The target is a bacterial protein containing a peptidase S12 Pab87-related C-terminal domain. Its site spans several strands, the neighbouring loops and a short helical stretch, and mixes hydrophobic with charged side chains.

Target sequence: MGTLLGFDYSKPPASPAPASKNSAYLGRYTNDFFGEISVVEKEGGLAIIQGPKKMTFAMKHYDRDTFTYETEGENAVGRSGITFTIGPDGKATQVLVENLNVRGEGAFKRVPDQK

The starting design is a helical minibinder of 94 residues: MKKREILEKIEKLFKVYAELVFEEDDDEEVKEWFRKAIEKLRKKLRKVSKNEELLKEFLEEAVEILIKIFQFQGGNPKVIKRIRELSKEIAEEQ

A model of the two together, with the target as the first chain:
């Protein structure tokens, strides 16, 4: 059987570094090319919500600030890494979504929360 | 240099995809986002248009970029399959 393209997330590291608290990752993130994603808390874990139809995928922790998610169904594109960059206040400033990062366009910048 | 030929293939790809999406997908929001995505790709194309190697890379990558945008917007899977088939044909034309 051939190897997957890109990084193979099917085997977790032996001693994964812990994630930050969930609150570090929550929020809205925008990309001039793709639009907006949201990271939300769902059933005690994290989920990514993509696009105007709010397609929602569970995030699985991989190592430190890197998670994975996997699309399913007829449009499945397989597993992708999701890596957050944590700023000095302990909250994410951006997230890189690897399966969208074809020409370097897969980074989404955090939008401050406002009421 | 084959710069003009590559540019023509890229514009054909943009045109064919726009027509397919507008004809085959029912969702007006998806259609609008797809049109915006093509415009963003045209802006990137202008940045690389004078470099043949970058143009060849752009042609090869534009297929996957457009498919990923369409998938991100929740586009019709049957349309995605047709886009992939046509993309192979356009990329392989002389």
């Amino acid at each position: 059987m051939g190897t997957l393209l890109g990084f193979d997330y099917s085997k977790p590291p032996a001693s994964p570094a812990p994630a930050s608290k969930n609150s570090a990752y929550l929020g809205r993130y925008t990309n001039d090319f793709f639009g907006e994603i949201s990271v939300v808390e769902k059933e005690g874990g994290l989920a990514i919500i993509q696009g105007p139809k709010k397609m929602t995928f569970a995030m699985k922790h991989y190592d430190r600030d890197t998670f994975t998610y996997e699309t399913e169904g007829e449009n499945a594109v397989g597993r992708s890494g999701i890596t957050f960059t944590i700023g000095p206040d302990g909250k994410a400033t951006q997230v890189l979504v690897e399966n969208l990062n074809v020409r370097g366009e897969g980074a989404f910048k955090r939008v401050p929360d406002q009421k | 240099m084959k710069k003009r030929e590559i540019l023509e293939k890229i514009e054909k790809l943009f045109k064919v995809y726009a027509e397919l999406v507008f004809e085959e997908d029912d969702d007006e929001e998806v259609k609008e986002w797809f049109r915006k995505a093509i415009e963003k790709l045209r802006k990137k194309l202008r940045k690389v248009s004078k470099n043949e190697e970058l143009l060849k890379e752009f042609l090869e990558e534009a297929v996957e970029i457009l498919i990923k945008i369409f998938q991100f917007q929740g586009g019709n899977p049957k349309v995605i399959k047709r886009i992939r088939e046509l993309s192979k044909e356009i990329a392989e034309e002389q």

Every structure and every effect on binding described here comes from computation, not experiment. Each mutant is built on and compared with the baseline, the best design up to that point.

## Mutant 1: Gly74

The binder gets leucine in place of Gly74, a loop residue whose backbone hydrogen-bonds to target Lys53. This is predicted to diminish binding. No reliable pose emerges, but the turn after helix 3 may need glycine's flexibility or small size.

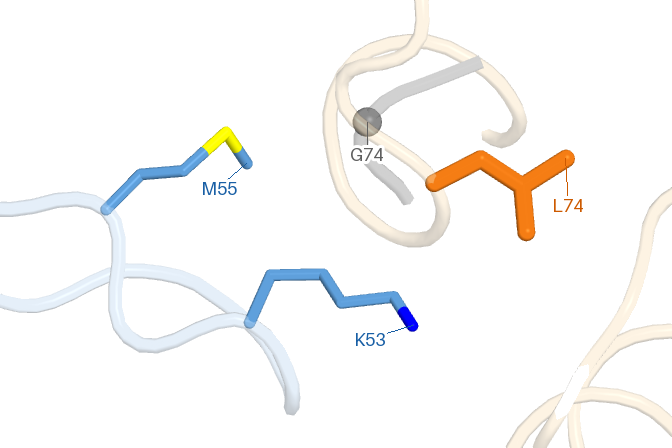
Leucine in place of Gly74 near target Lys53 and Met55, with the old residue gray, the new one orange and the target's residues blue. Here and below, any dashes link polar atoms that lie close in one sampled model; the description keeps to bonds found in a majority of the models.

## Mutant 2: Glu23 and Ala37

Lysine goes in place of Glu23 in helix 1, and serine in place of Ala37 in helix 2. Neither original residue holds a steady contact with the target. Predicted affinity is higher, and this mutant becomes the baseline.

Lys23 makes no lasting contact, and Ser37 only grazes target Phe33. Elsewhere, binder Lys68 and Gln71 gain hydrogen bonds while binder Gly75 and Pro77 lose contacts. A subtle reseating may be responsible, but neither substitution can be singled out.

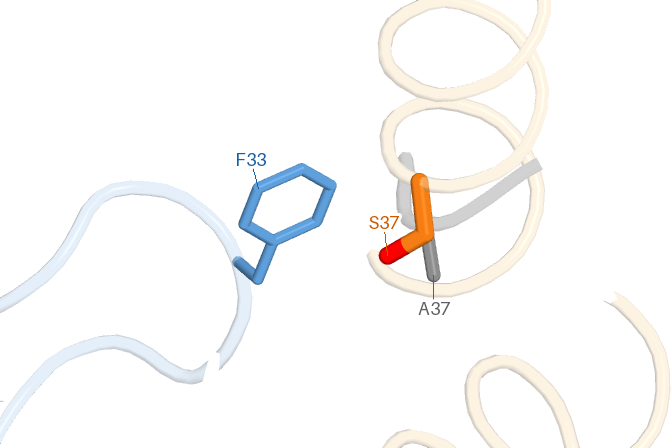
Serine in place of Ala37, beside target Phe33.

## Mutant 3: Lys2

Here we have serine in place of Lys2, which starts helix 1 clear of the target. The substitution is predicted to be tolerated, with essentially no effect. Serine makes no contact either, and the baseline stays.

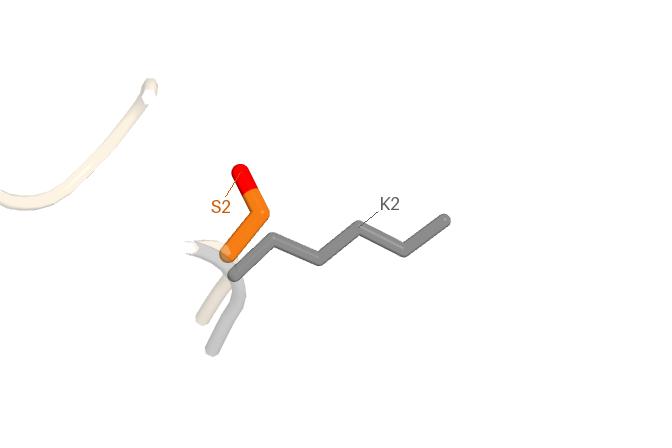
Serine in place of Lys2, with no target residue near enough to draw.

## Mutant 4: Ile65 and Ile80

This mutant has asparagine in place of Ile65, which lies in helix 3 against target Val102 and Glu105, and histidine in place of Ile80, which meets target Glu74 from helix 4. Together they are predicted to be severely damaging. The binder cannot be placed with confidence. Losing hydrophobic packing is a plausible cause, though either site could be responsible.

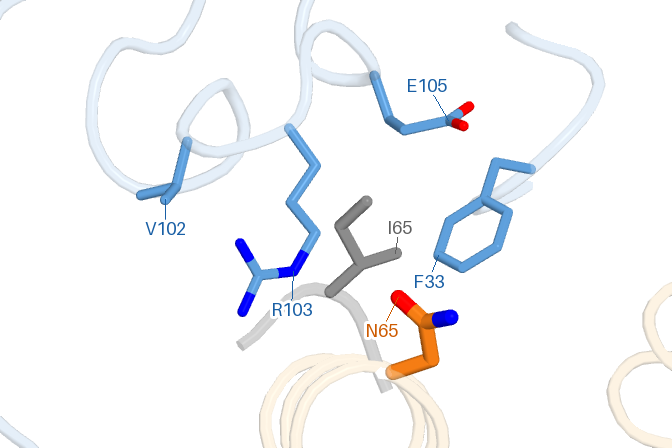
Asparagine in place of Ile65, among target Phe33, Val102, Arg103 and Glu105.

## Mutant 5: Lys40 and Lys44

Helix 2 takes tryptophan in place of Lys40 and phenylalanine in place of Lys44. Lys40 rests on target Asp32 and Phe33 and hydrogen-bonds to the Asp32 backbone, while Lys44 forms a salt bridge with target Glu105. Predicted affinity is far lower, and the pose is uncertain. Bulky, uncharged rings are probably poor partners for this acidic edge.

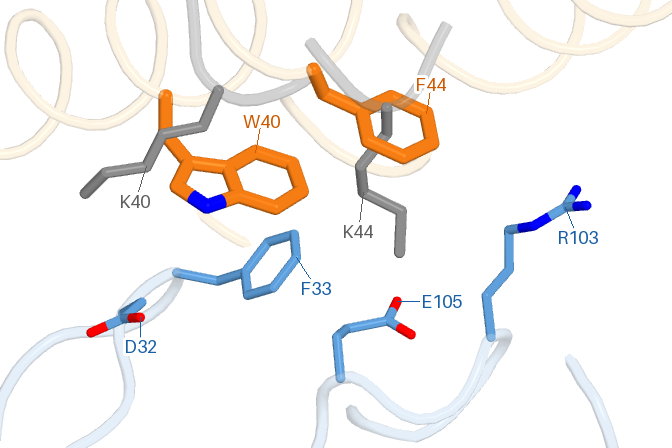
Tryptophan in place of Lys40 and phenylalanine in place of Lys44, near target Asp32, Phe33 and Glu105.

## Mutant 6: Ile69

Next is phenylalanine in place of Ile69, a helix 3 residue lying against target Phe33 and Phe34. It is predicted to destabilize the complex. The new ring reaches the same two residues, but binder Trp33 loses its contacts with both, which suggests crowding.

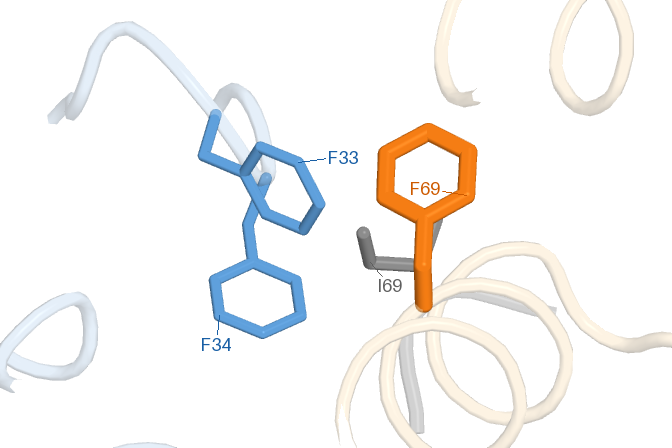
Phenylalanine in place of Ile69, against target Phe33 and Phe34.

## Mutant 7: Lys68

Helix 3 gets tyrosine in place of Lys68. The lysine runs along target Phe34, Asn99, Leu100 and Val102, hydrogen-bonding to both the side chain and backbone of Asn99. The substitution is predicted to diminish binding sharply, leaving no credible pose. Lysine offers a flexible, greasy stem with a hydrogen-bonding tip, a combination a rigid ring probably cannot reproduce here.

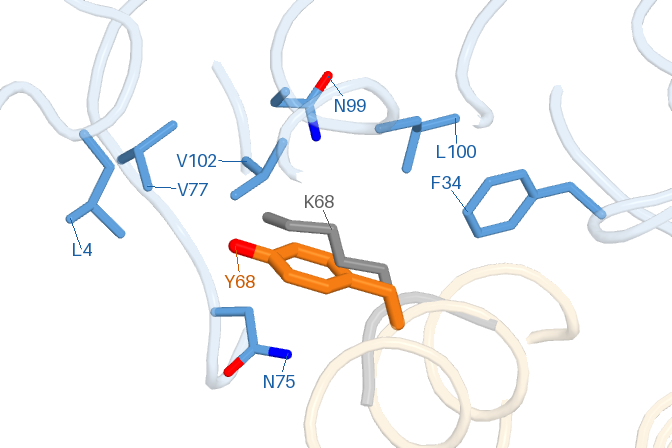
Tyrosine in place of Lys68, near target Phe34, Asn99, Leu100 and Val102.

## Mutant 8: Trp33 and Ile65

This mutant combines isoleucine in place of Trp33, in helix 2, with tyrosine in place of Ile65. The tryptophan covers target Phe33, Phe34 and Gly35 and hydrogen-bonds to the Phe33 backbone; Ile65 touches target Val102 and Glu105. Predicted affinity is lower.

Ile33 reaches only target Pro52. Tyr65 spreads over target Phe33, Phe34 and Arg103 and hydrogen-bonds to Glu105, but binder Lys68 comes off target Phe34 and Val102. The new contacts apparently do not repay those lost.

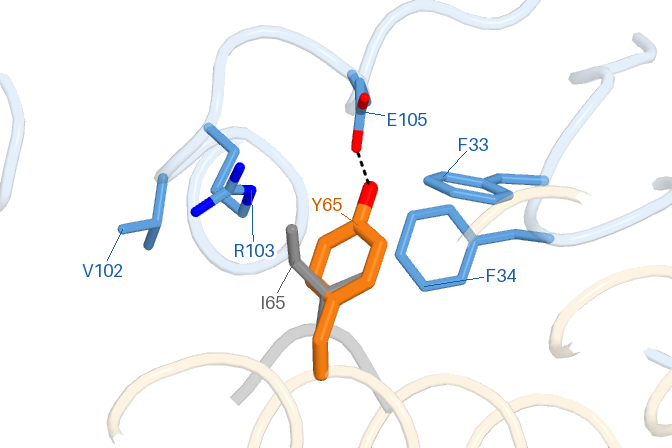
Tyrosine in place of Ile65, among target Phe33, Phe34, Val102, Arg103 and Glu105.

## Mutant 9: Leu54 and Phe72

Helix 3 receives aspartate in place of Leu54 and asparagine in place of Phe72. Leu54 just brushes target Arg103, whereas Phe72 fills a pocket formed by target Phe34, Ile37, Gln50, Gly51, Leu100 and Phe108. The pair is predicted to destabilize the complex greatly, and no dependable pose remains. Vacating that largely hydrophobic pocket is the likeliest cause, although Asp54 may contribute.

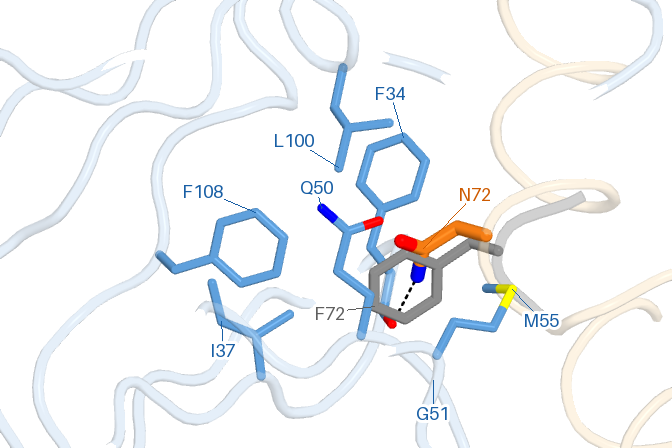
Asparagine in place of Phe72, surrounded by target Phe34, Ile37, Leu100 and Phe108.

## Mutant 10: Gln71 and Ile80

Now we have isoleucine in place of Gln71, in helix 3, and valine in place of Ile80. Gln71 hydrogen-bonds to target Asn75 and the backbone of target Glu72, while Ile80 leans on target Glu74. Predicted affinity is about unchanged, so the baseline stands.

Ile71 lies against target Glu74 and Asn75, and Val80 hardly reaches that glutamate. The new packing may offset the lost hydrogen bonds.

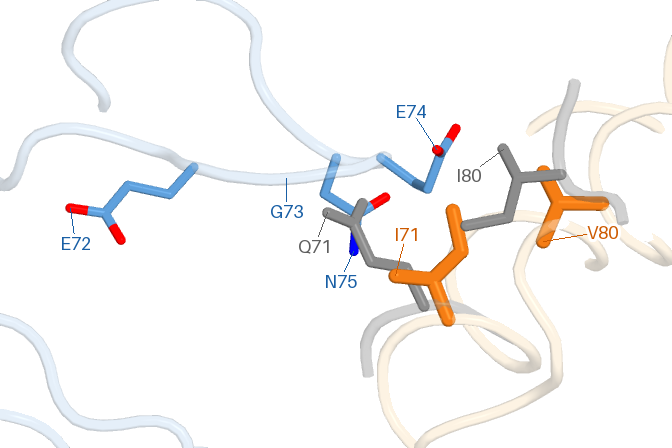
Isoleucine in place of Gln71 and valine in place of Ile80, along target Glu72 to Asn75.

## Mutant 11: Glu61 and Glu64

Helix 3 takes phenylalanine in place of Glu61 and aspartate in place of Glu64. Both glutamates touch target Val102, and Glu61 also forms a salt bridge with target Arg103. The combination is predicted to boost binding and becomes the baseline.

Phe61 settles against target Phe33, Arg103 and Glu105, while Asp64 takes over the salt bridge, despite lying near the like charge of Glu105. Binder Lys40 gains a salt bridge with target Asp32, and binder Lys44 loses its own. The pair seems to add hydrophobic cover while keeping the arginine partnered.

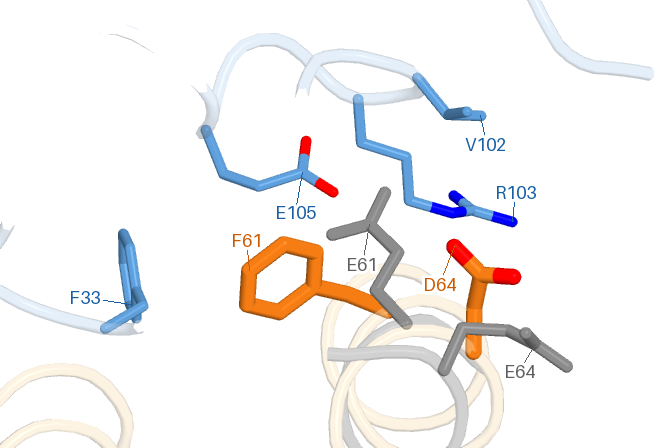
Phenylalanine in place of Glu61 and aspartate in place of Glu64, near target Phe33, Arg103 and Glu105, with the old binder laid onto the new pose.

## Mutant 12: Asp64 and Gln71

This one has proline in place of Asp64, the partner of target Arg103, and histidine in place of Gln71, which hydrogen-bonds to target Asn75. The changes are predicted to be damaging.

His71 still touches Asn75 and hydrogen-bonds to the backbone of target Glu72, but Pro64 makes no steady contact. Proline removes the salt bridge and may distort helix 3, making it the likelier cause.

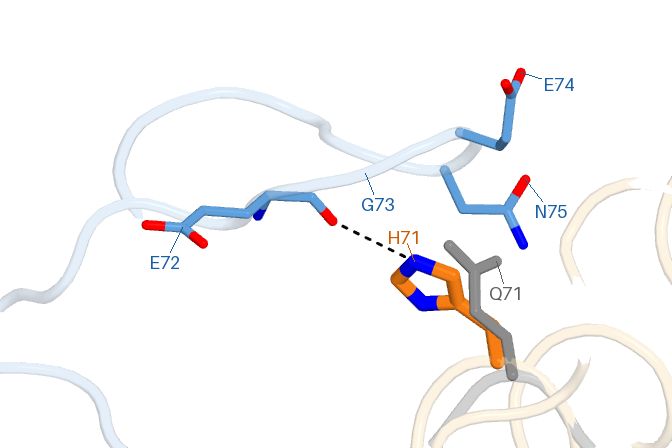
Histidine in place of Gln71, beside target Glu72 to Asn75.

## Mutant 13: Glu5

Helix 1 gets lysine in place of Glu5, which has no regular contact with the target. The substitution is predicted to be advantageous and is carried forward. Lys5 also stays clear of the target, so the contacts do not explain the gain.

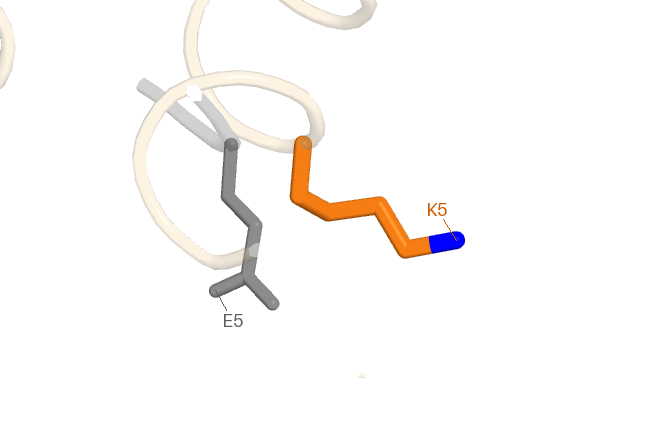
Lysine in place of Glu5, with no target residue within drawing range.

## Mutant 14: Asp64

The single substitution is isoleucine in place of Asp64, which lies against target Arg103 and pairs with its charge. Predicted affinity is lower.

Ile64 touches target Val102 instead. Binder Glu60 picks up the arginine, but hydrogen bonds to target Asn75 are lost. As with proline, the result suggests that an acid suits position 64 better than a nonpolar residue.

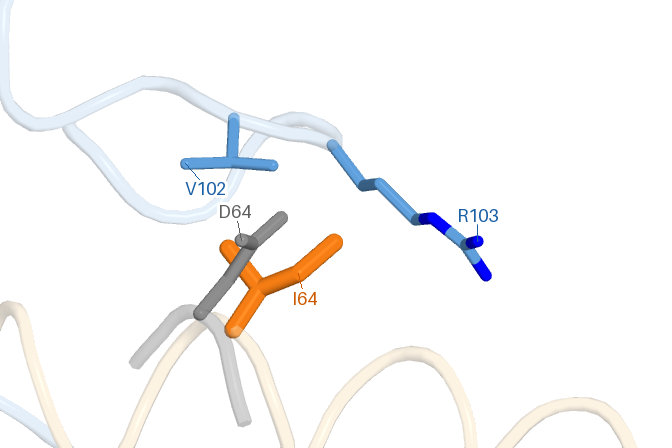
Isoleucine in place of Asp64, near target Val102 and Arg103.

## Mutant 15: Trp33 and Gln73

The binder takes glutamine in place of Trp33 and leucine in place of Gln73. In the current baseline, Trp33 lies over target Gly35, Glu36, Gly51 and Pro52. Gln73, in helix 3, touches Pro52 and hydrogen-bonds to the backbone of target Phe34. The pair is predicted to stabilize the complex, and both substitutions join the baseline.

Gln33 now supplies the hydrogen bond to the Phe34 backbone, while Leu73 rests on Pro52. The polar and nonpolar roles have effectively been exchanged, perhaps with a better fit, though the credit cannot be divided.

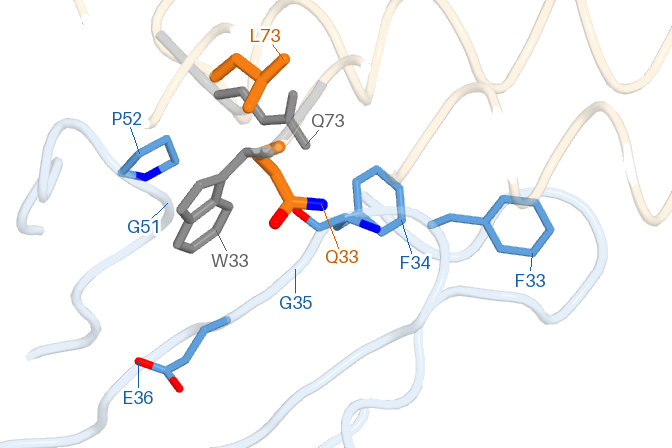
Glutamine in place of Trp33 and leucine in place of Gln73, near target Phe34, Gly35 and Pro52.

## Mutant 16: Gln33 and Gln71

Here we have leucine in place of Gln33, which hydrogen-bonds to the backbone of target Phe34, and glutamate in place of Gln71, which touches target Asn75. This is predicted to diminish binding.

Glu71 gains hydrogen bonds to Asn75, but Leu33, like isoleucine earlier, reaches only target Pro52. Losing the backbone hydrogen bond may matter, as may placing an acid near target Glu72 and Glu74.

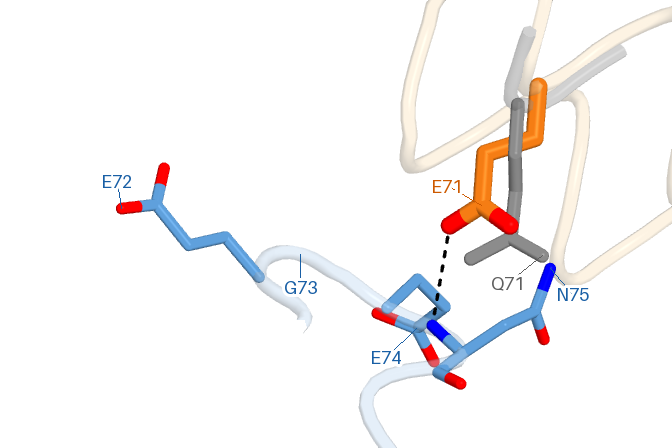
Glutamate in place of Gln71, beside target Glu72, Glu74 and Asn75.

## Mutant 17: Glu29

Helix 2 gets tyrosine in place of Glu29, which only skims target Pro52. The substitution is predicted to be damaging.

The ring does lie on Pro52, but binder Val30 loses hold of target Pro52 and Lys53, and the salt bridge to Lys53 passes from binder Asp25 to Asp27. Tyrosine seems to displace existing packing.

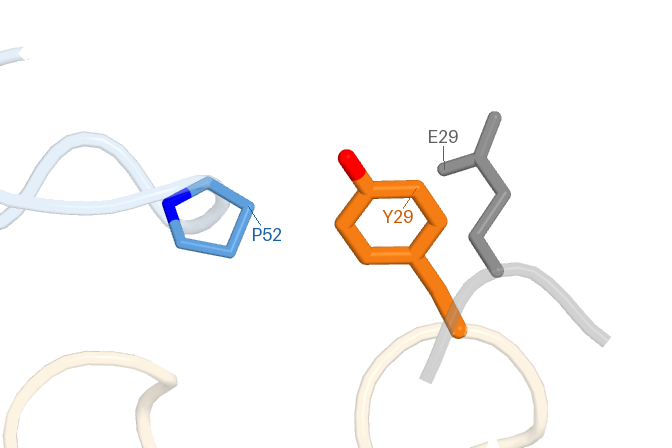
Tyrosine in place of Glu29 beside target Pro52, with the old binder laid onto the new pose.

## Mutant 18: Ile65 and Gln71

This mutant has leucine in place of Ile65, now against target Phe33, Phe34 and Val102, and isoleucine in place of Gln71, against target Asn75. Predicted affinity is lower.

Both new residues keep the same partners, although binder Asp25 and Val30 lose their contacts. Ile71 was tolerated in an earlier pairing, which points tentatively to leucine's different shape.

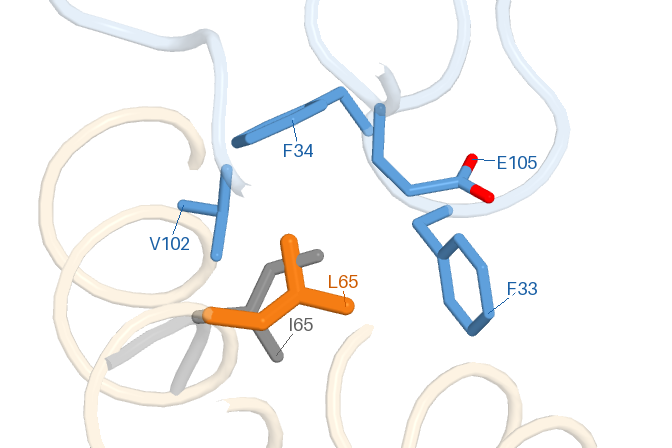
Leucine in place of Ile65, among target Phe33, Phe34, Val102 and Glu105.

## The best design

Mutant 15 is the best overall, with a confidently modelled interface and predicted binding far better than at the start. It carries Lys5, Lys23, Gln33, Ser37, Phe61, Asp64 and Leu73.

Final sequence: MKKRKILEKIEKLFKVYAELVFKEDDDEEVKEQFRKSIEKLRKKLRKVSKNEELLKEFLEFAVDILIKIFQFLGGNPKVIKRIRELSKEIAEEQ

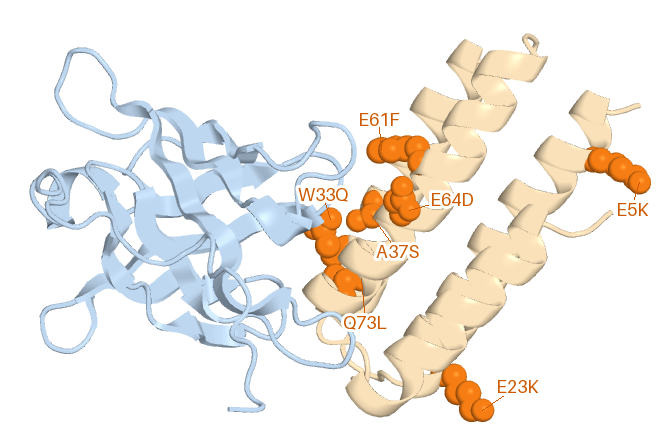
The final complex, with the target pale blue, the binder pale orange and the side chains that differ from the start as orange spheres.

## What this target wants

The predictions favor a hydrophobic centre built on helix 3. Binder Phe72 fills the pocket beside target Phe34, Leu100 and Phe108. Phe61, Ile65 and Ile69 of the binder cover the target's Phe33, Phe34 and Val102, and binder Leu73 rests on target Pro52.

Around that centre, the models favor matched polar partners. Binder Lys68 reaches target Asn99, and binder Gln33 and Ser37 hydrogen-bond to the backbones of target Phe34 and Phe33, respectively. Binder Asp25, Lys40 and Asp64 pair with target Lys53, Asp32 and Arg103, in that order, while Gly74 keeps the binder's loop against Lys53.

The predictions argue against rings at binder positions 29, 68 and 69, leucine at 74 and nonpolar residues at 64. With less certainty, because the substitutions came in pairs, they also disfavor a small polar residue at 72, aliphatic residues at 33, aromatics at 40 and 44, and the tested replacements for Ile65.